Substitutions in an antibody Fv against ribosomal protein L19

The target was ribosomal protein L19 from Spiralia: MSTLRLQKRLASKVLKCGKNKIWLDPNETNEIANANSRQNIRKLVKDGLIIRKPVKVPSRARVRKNAEARRKGRHMGHGKRKGS

The starting Fv, numbered sequentially along each chain, was: VH: QVQLQQSGAEVMKPGASVKISCKGTGYDFTSAKLEWVKQRPGHGLERIGEIHLYFGITNYNEKFRGKATFTADKSSKTAYMQLSSLTSEDSAVYYCARLASMTISDSYWGQGTSVTVSS VL: DVLMTQTPLSLPVSLGDQASISCRSSQSLVDSDGDNYLEWYLQKPGQSPKLLIYKASNRYSGVPDRFSGSGSGTDFTLKISRVEAEDLGVYYCFQSLEDPDTFGGGTKLEIK

A model of the two together, with the target as the first chain:
């Protein structure tokens, strides 16, 4: 039995995000398990025992690097494009 | 038994920066919130703010925004507070701690780190 | 910010006396569940603060029963029924309901 399924569902509603974005402090399982209302969950959020995980953002450096490579390909052919 | 071990006393010149460390032993330090508290002689206790050690999420009392900066290193189980642009008003004992809270009926404190700013 | 006002600032006592320390908050510390989110800490000379009382009236583990906390809303009291030498130091109240969490100014319990 998952002892924290209720708590994750309640936290999802309180933090307005999917259950997969909810972090429950693994060192405070007993305290978290005692929470059975949204108000109890709000207290755990205030205390940092329940967190909405930060969004993982794709690396912008790799996106910019790829965009740069494509631009250089176009510019590299500038002199060659004027063949006719 | 849980212990927070802080770095040693620092004597600093005005305008310098100092970095205080706080290492947890006796439990999984990196999955918890840690708080920092200032105690000036004759001025009591003043909570500076907090950091969530696993995610690095910080929350500062606005009075200390720009003065204090919290970081954490999960691999060494160590939290840090850096104080910038030091003045005599920064001379204090600084604690890392976990305070009792709405859902936590426990507390533990580091031994304190004395910072003295002298001209 | 919630302002926490402690009285008295200094409380001289003889060993064996009863002591009473007041803490008043600028706003209610009662939440919707009826609990009062006020704590008491003791800082003995040369030591870090230690928790004595949580949620206004609950003694922390290992705290002698001569310590008692009472009060609700904005007005709270810590009582020591018979002061011992190990009780000397500075007592702080602390509110844990509203961000930023704040301490009172402290009350020094000292020998007359």
């Amino acid at each position: 039995m998952s002892t924290l399924r209720l708590q994750k569902r309640l936290a999802s509603k309180v933090l307005k995000c999917g259950k997969n974005k909810i972090w429950l402090d693994p060192n405070e399982t007993n305290e978290i398990a005692n929470a059975n209302s949204r108000q109890n969950i709000r207290k755990l959020v205030k205390d940092g025992l329940i967190i909405r995980k930060p969004v993982k953002v794709p690396s912008r450096a790799r996106v910019r690097k790829n965009a740069e490579a494509r631009r250089k390909g176009r510019h590299m052919g500038h002199g060659k494009r004027k063949g006719s | 038994q849980v212990q927070l071990q802080q770095s040693g006393a620092e004597v600093m010149k005005p305008g310098a920066s100092v970095k205080i460390s706080c290492k947890g032993t006796g439990y999984d330090f990196t999955s918890a919130k840690l708080e920092w508290v200032k105690q000036r002689p004759g001025h009591g206790l003043e909570r500076i703010g907090e950091i969530h050690l696993y995610f690095g999420i910080t929350n500062y009392n606005e009075k200390f925004r720009g003065k204090a900066t919290f970081t954490a290193d999960k691999s060494s189980k160590t939290a840090y507070m850096q104080l910038s642009s030091l003045t005599s008003e920064d001379s204090a004992v600084y604690y890392c701690a976990r305070l009792a809270s709405m859902t936590i009926s426990d507390s533990y404190w580091g031994q304190g780190t004395s910072v003295t700013v002298s001209s | 910010d919630v302002l926490m006002t402690q009285t008295p600032l200094s409380l001289p006592v003889s060993l064996g006396d009863q002591a009473s320390i007041s803490c008043r908050s600028s706003q209610s510390l009662v939440d919707s569940d009826g609990d009062n989110y006020l704590e008491w800490y003791l800082q003995k000379p040369g030591q870090s603060p230690k928790l004595l009382i949580y949620k206004a009236s609950n003694r922390y583990s290992g705290v002698p029963d001569r310590f008692s906390g009472s009060g609700s809303g904005t007005d709270f009291t810590l009582k020591i029924s018979r002061v011992e030498a190990e009780d000397l130091g500075v007592y702080y109240c602390f509110q844990s309901l509203e961000d930023p969490d704040t301490f009172g100014g402290g009350t020094k319990l000292e020998i007359k």

All structures and outcomes here were predicted by a model, and none was measured.

The first variant carried heavy Y54L in CDR-H2, where the tyrosine only grazed target W23. It ranked better than the start and became the parent sequence. Leucine packed against target W23, and heavy H52 gained contact with target G48, suggesting that the smaller side chain fitted more closely beside the indole ring.

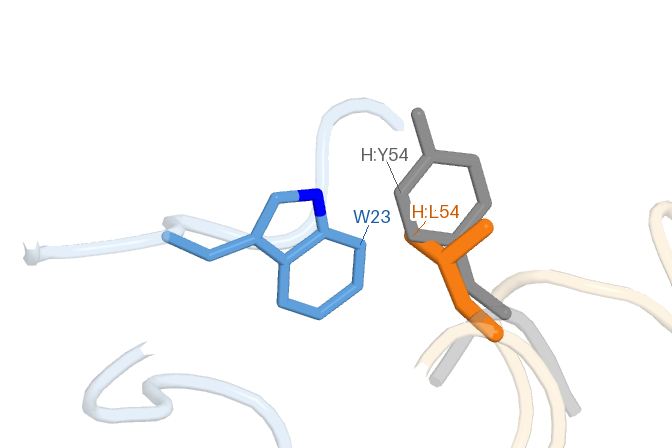
Heavy Y54L beside target W23, with the old side chain gray, the new one orange and the target blue. The close-ups each come from a single predicted structure, whose polar contacts are dashed; a bond that most other predictions lack is treated as absent in the text.

Heavy M102W replaced a CDR-H3 methionine that lay against target K43 and K46 and hydrogen-bonded to target D47 through its backbone. Computed binding went down. Tryptophan contacted target N40, K43 and L44 but lost K46 and the backbone bond, so its bulk probably disturbed the loop's fit.

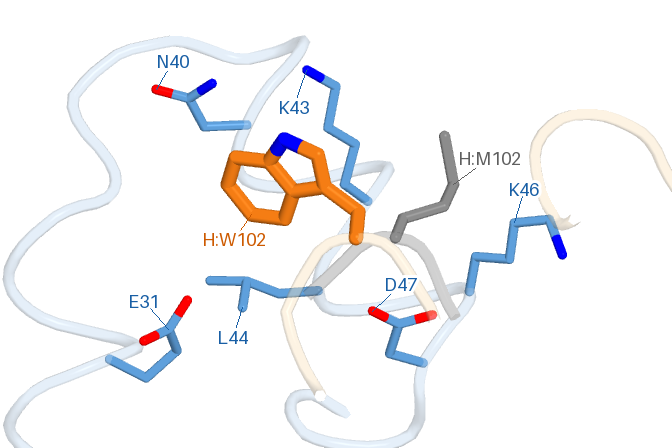
Heavy M102W with target N40, K43, L44, K46 and D47.

Heavy R98G in CDR-H3 was combined with light S32T and Y37W in CDR-L1. The arginine had no lasting target contact, while the serine and tyrosine hydrogen-bonded to target Q39 and K43, respectively. This variant ranked far worse. Both bonds disappeared and the Fv shifted on the target, although the loss could not be assigned to one substitution.

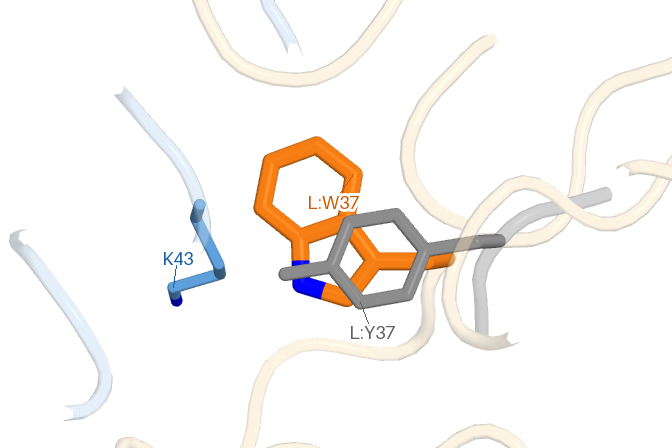
Light Y37W with target K43.

Next came heavy D28T and S31T in CDR-H1, with heavy F55W in CDR-H2. The aspartate and serine hydrogen-bonded to target N27, the serine also touched target W23, and the phenylalanine covered target W23, I51, K53 and P54. The set was predicted to boost binding, and all three were kept. Heavy T31 and W55 preserved the earlier contacts, heavy T28 lost the hydrogen bond, and heavy I57 now reached target I51. A broader ring may have covered this patch better, but its effect was not isolated.

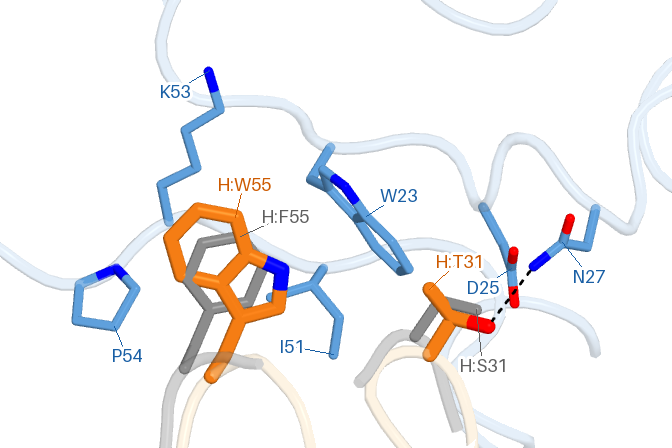
Heavy F55W and S31T with target W23, D25, N27, I51, K53 and P54.

Heavy R98S removed an arginine that only brushed target L49. It ranked far lower than the parent sequence. Serine made no stable contact, the Fv shifted, and both the packing of heavy T103 on target E31 and the salt bridge from light D99 to target K46 were lost. The arginine may have supported the shape of CDR-H3 from its base.

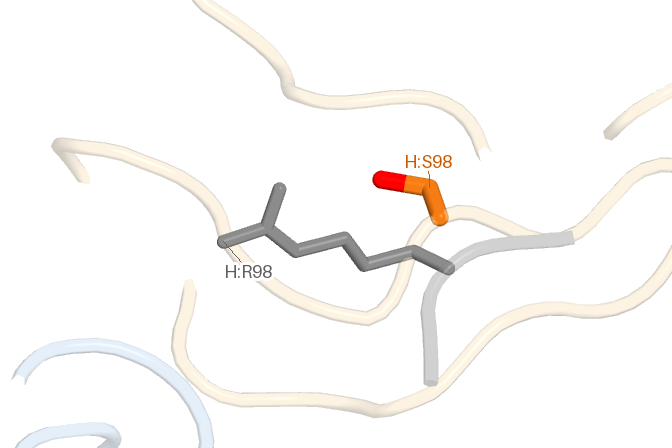
Heavy R98S, with the previous binder superimposed on the new pose.

Heavy T28A shortened a threonine in marginal contact with target N27. The ranking was about unchanged, and threonine stayed. Alanine had no persistent contact, while heavy T31 gained a hydrogen bond to target D25. The side chain at heavy 28 apparently contributed little.

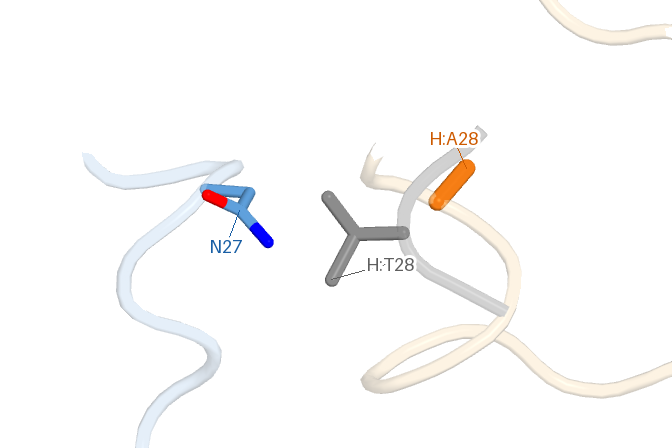
Heavy T28A with target N27.

Light D31E lengthened a CDR-L1 aspartate that formed a salt bridge with target K43. Computed binding held roughly level, and the substitution was not adopted. Glutamate only skimmed target Q39 and K43. Light D33 also paired with that lysine, which may have made the lost bridge tolerable.

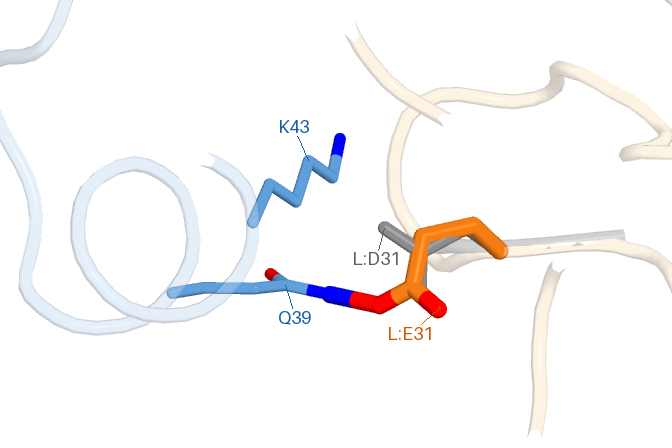
Light D31E with target Q39 and K43.

Heavy T31S, L54I and T103S were tried together. The first two positions touched target W23, and heavy T31 also bonded to target N27. Heavy T103 in CDR-H3 rested against target E31, K43 and L44 and hydrogen-bonded to target D47. The variant ranked about the same, leaving the parent sequence in place. Heavy S31 lost its contacts and heavy I54 stayed on target W23. Heavy S103 kept the bonds to target D47 and added one to the backbone of target K43, so the hydroxyl seemed to matter more than the methyl group.

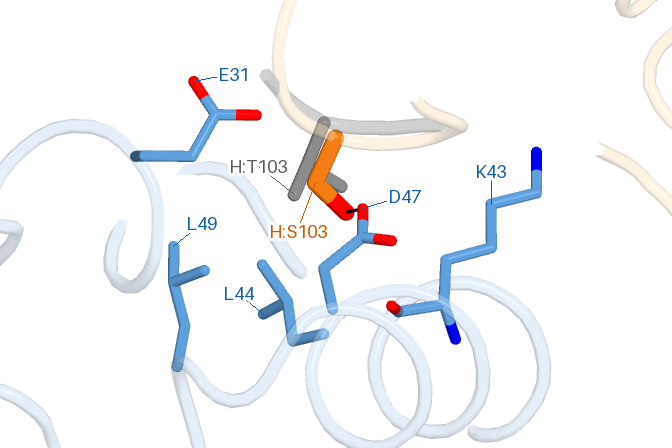
Heavy T103S with target E31, K43, L44, D47 and L49.

Another variant joined heavy I57L in CDR-H2, heavy I104N in CDR-H3 and light S96R in CDR-L3. Heavy I57 touched target I51, heavy I104 lay on target D47 and L49, and the light S96 backbone bonded to target K46. The combination was computed to be strongly unfavorable. Leucine retained its contact, but asparagine made none, arginine scarcely reached target K46, and light D99 lost its salt bridge. Lost hydrophobic packing and a positive charge near the lysine were both plausible causes.

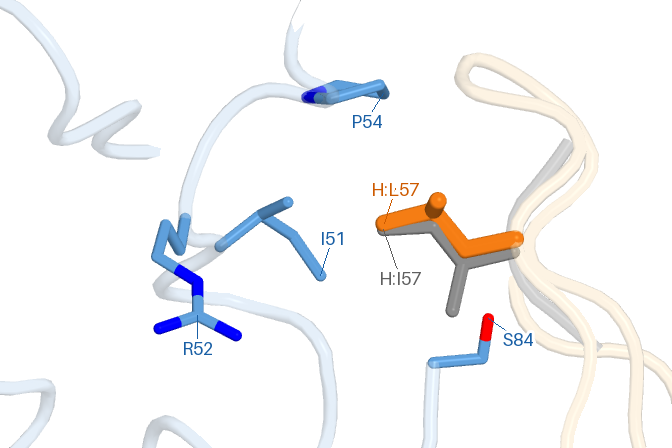
Heavy I57L with target I51, R52 and P54.

Heavy L54I, heavy I57W and light Y37S changed residues that contacted target W23, I51 and K43, respectively. Computed binding dropped sharply. Isoleucine still met target W23, but neither tryptophan nor serine held a contact, and heavy M102 lost its hold on target K43, K46 and D47. Since heavy L54I had appeared in a neutral variant, the other two were likelier causes.

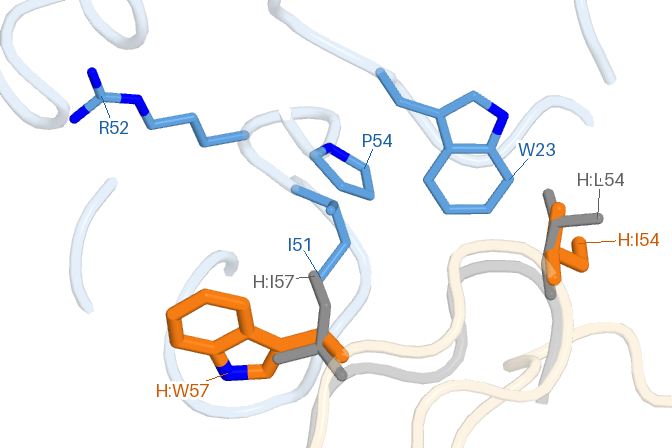
Heavy I57W and L54I with target W23, I51, R52 and P54.

Heavy T31S was then tested alone, where threonine touched target W23 and bonded to target N27. It ranked about level with the parent sequence, and threonine was retained. Serine kept both contacts and added a bond to target D25, suggesting that either small hydroxyl side chain would serve.

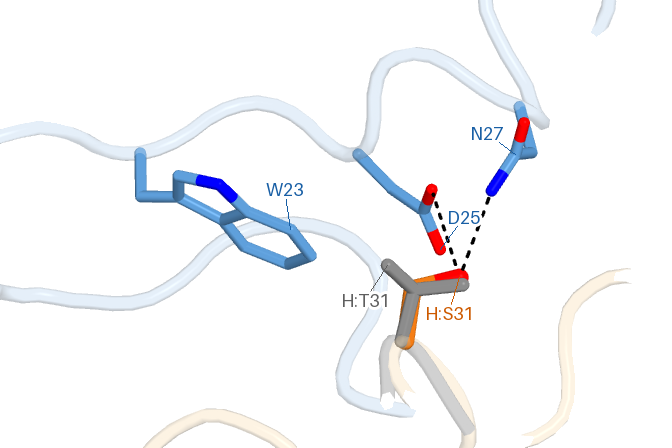
Heavy T31S with target W23, D25 and N27.

Heavy A32W enlarged a CDR-H1 alanine that had no stable target contact. It ranked higher and entered the parent sequence. Tryptophan had no stable contact either, but heavy T28 now packed against target N27 and heavy T31 bonded to target D25, while heavy K33 came near the like charge of target K46. Direct contacts did not explain the gain, which may have come from a reshaped loop.

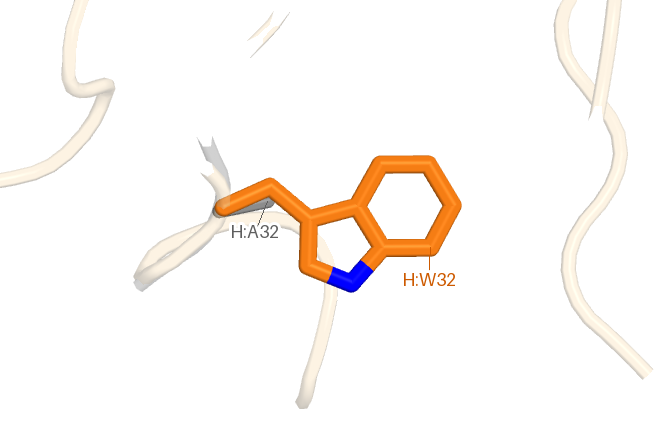
Heavy A32W, with no target residue near enough to be drawn.

Heavy W55L replaced the ring spanning target W23, I51, K53 and P54. It was predicted to diminish binding greatly. Leucine reached only target W23 and I51, and heavy T28 and T31 lost contacts too. Despite some new contacts elsewhere, the patch seemed to need a broad aromatic face.

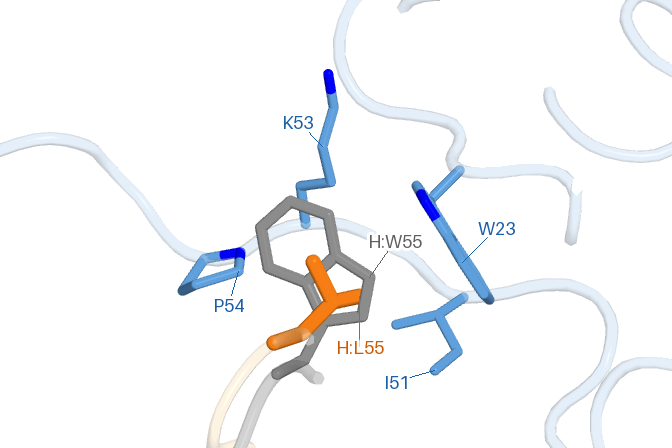
Heavy W55L with target W23, I51, K53 and P54.

Heavy S101K in CDR-H3 came with light D31R and S96I. Heavy S101 hydrogen-bonded to target D47, light D31 engaged target Q39 and K43, and the light S96 backbone bonded to target K46. The variant ranked far worse. All those polar interactions vanished, with the new lysine merely resting on target D47 and isoleucine grazing target K46. Arginine sat against target K43, where charge repulsion probably added to the loss.

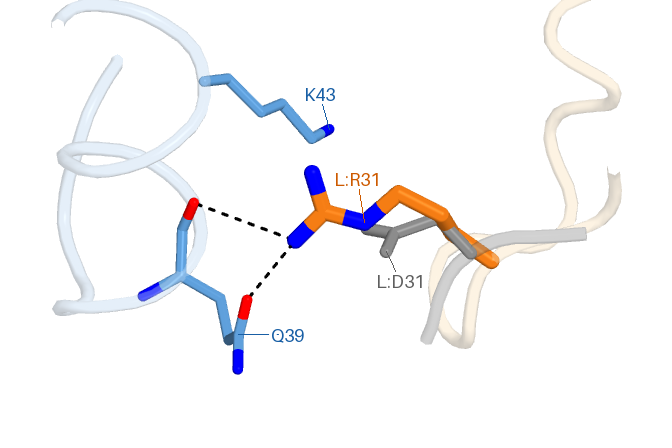
Light D31R with target Q39 and K43.

Heavy H52K, W55F and M102S followed. The CDR-H2 histidine touched target W23, G48 and I51 and bonded to the G48 backbone, the tryptophan covered the adjoining patch, and the methionine engaged target K43, K46 and D47. Computed binding went down steeply. Lysine left target W23 and bonded to the backbone of target V45 instead, while serine lost target K46 but still met K43 and D47. Phenylalanine kept the tryptophan's partners, hinting that the other two substitutions cost more.

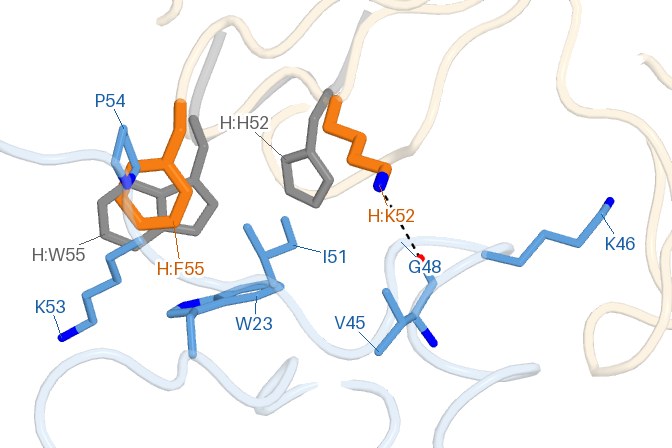
Heavy W55F and H52K with target W23, V45, G48, I51, K53 and P54.

Heavy L54V shortened the leucine lying against target W23. This variant ranked lower. Valine still touched the ring, but heavy T28 lost target N27, and heavy T31 lost target W23 and D25. Leucine's reach may have helped seat the neighboring CDR-H1.

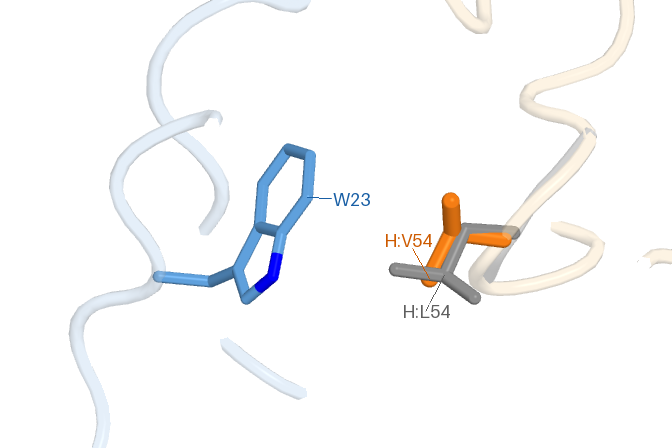
Heavy L54V with target W23.

Heavy I57E was combined with light S32H and Y37L. The isoleucine contacted target I51, the serine brushed target Q39, and the tyrosine bonded to target K43. The set was computed to be unfavorable. Glutamate stayed on target I51 and histidine packed against target Q39, but leucine made no lasting contact and light D31 lost its bond to target Q39. The missing bonds, or a charge beside a hydrophobic residue, could have been responsible.

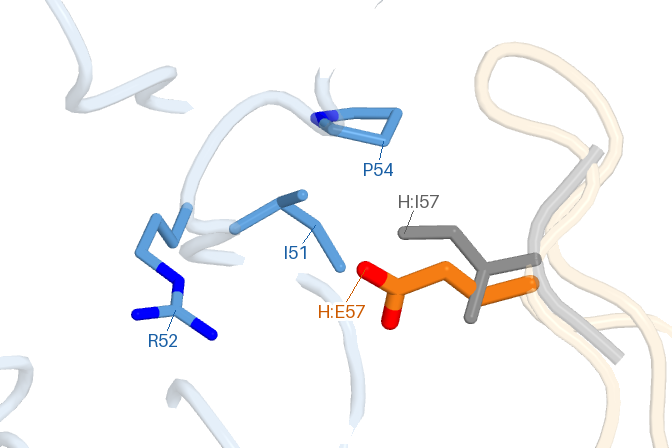
Heavy I57E with target I51, R52 and P54.

The best design carried heavy D28T, S31T, A32W, Y54L and F55W. It ranked far better than the start, and its interface was predicted with confidence.

Its sequence was: VH: QVQLQQSGAEVMKPGASVKISCKGTGYTFTTWKLEWVKQRPGHGLERIGEIHLLWGITNYNEKFRGKATFTADKSSKTAYMQLSSLTSEDSAVYYCARLASMTISDSYWGQGTSVTVSS VL: DVLMTQTPLSLPVSLGDQASISCRSSQSLVDSDGDNYLEWYLQKPGQSPKLLIYKASNRYSGVPDRFSGSGSGTDFTLKISRVEAEDLGVYYCFQSLEDPDTFGGGTKLEIK

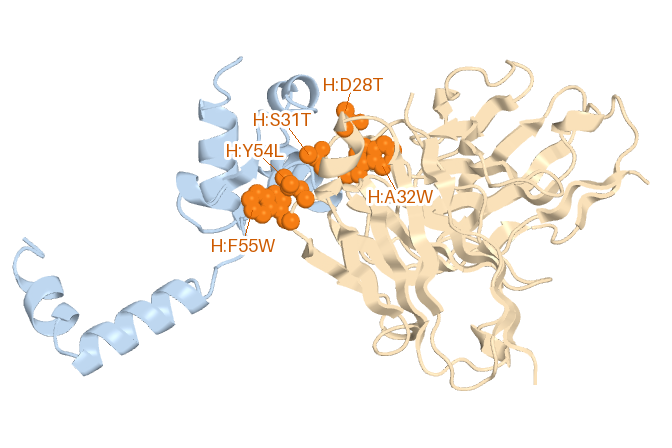
The final complex, with the target pale blue, the binder pale orange and side chains that differ from the start shown as orange spheres.

Overall, the predictions favored close packing over target W23, I51, K53 and P54, with leucine at heavy 54 and a large aromatic at heavy 55, alongside the retained heavy H52 and I57. They also favored tryptophan at heavy 32 and arginine at heavy 98, probably for loop support, though the arginine paired with target E28 in the final model. Serine or threonine suited heavy 31.

Along the target helix bearing K43, K46 and D47, the preferred designs kept hydroxyls at heavy 101 and 103, methionine at heavy 102 and a hydrophobic residue at heavy 104. Light D31, D33 and Y37 surrounded target K43, and light S96, D99 and D101 met target K46. The predictions argued against leucine at heavy 55, valine at heavy 54, a small residue at heavy 98 and tryptophan at heavy 102. On the evidence of combined substitutions only, they also disfavored replacing light Y37 or adding positive charge near the two target lysines.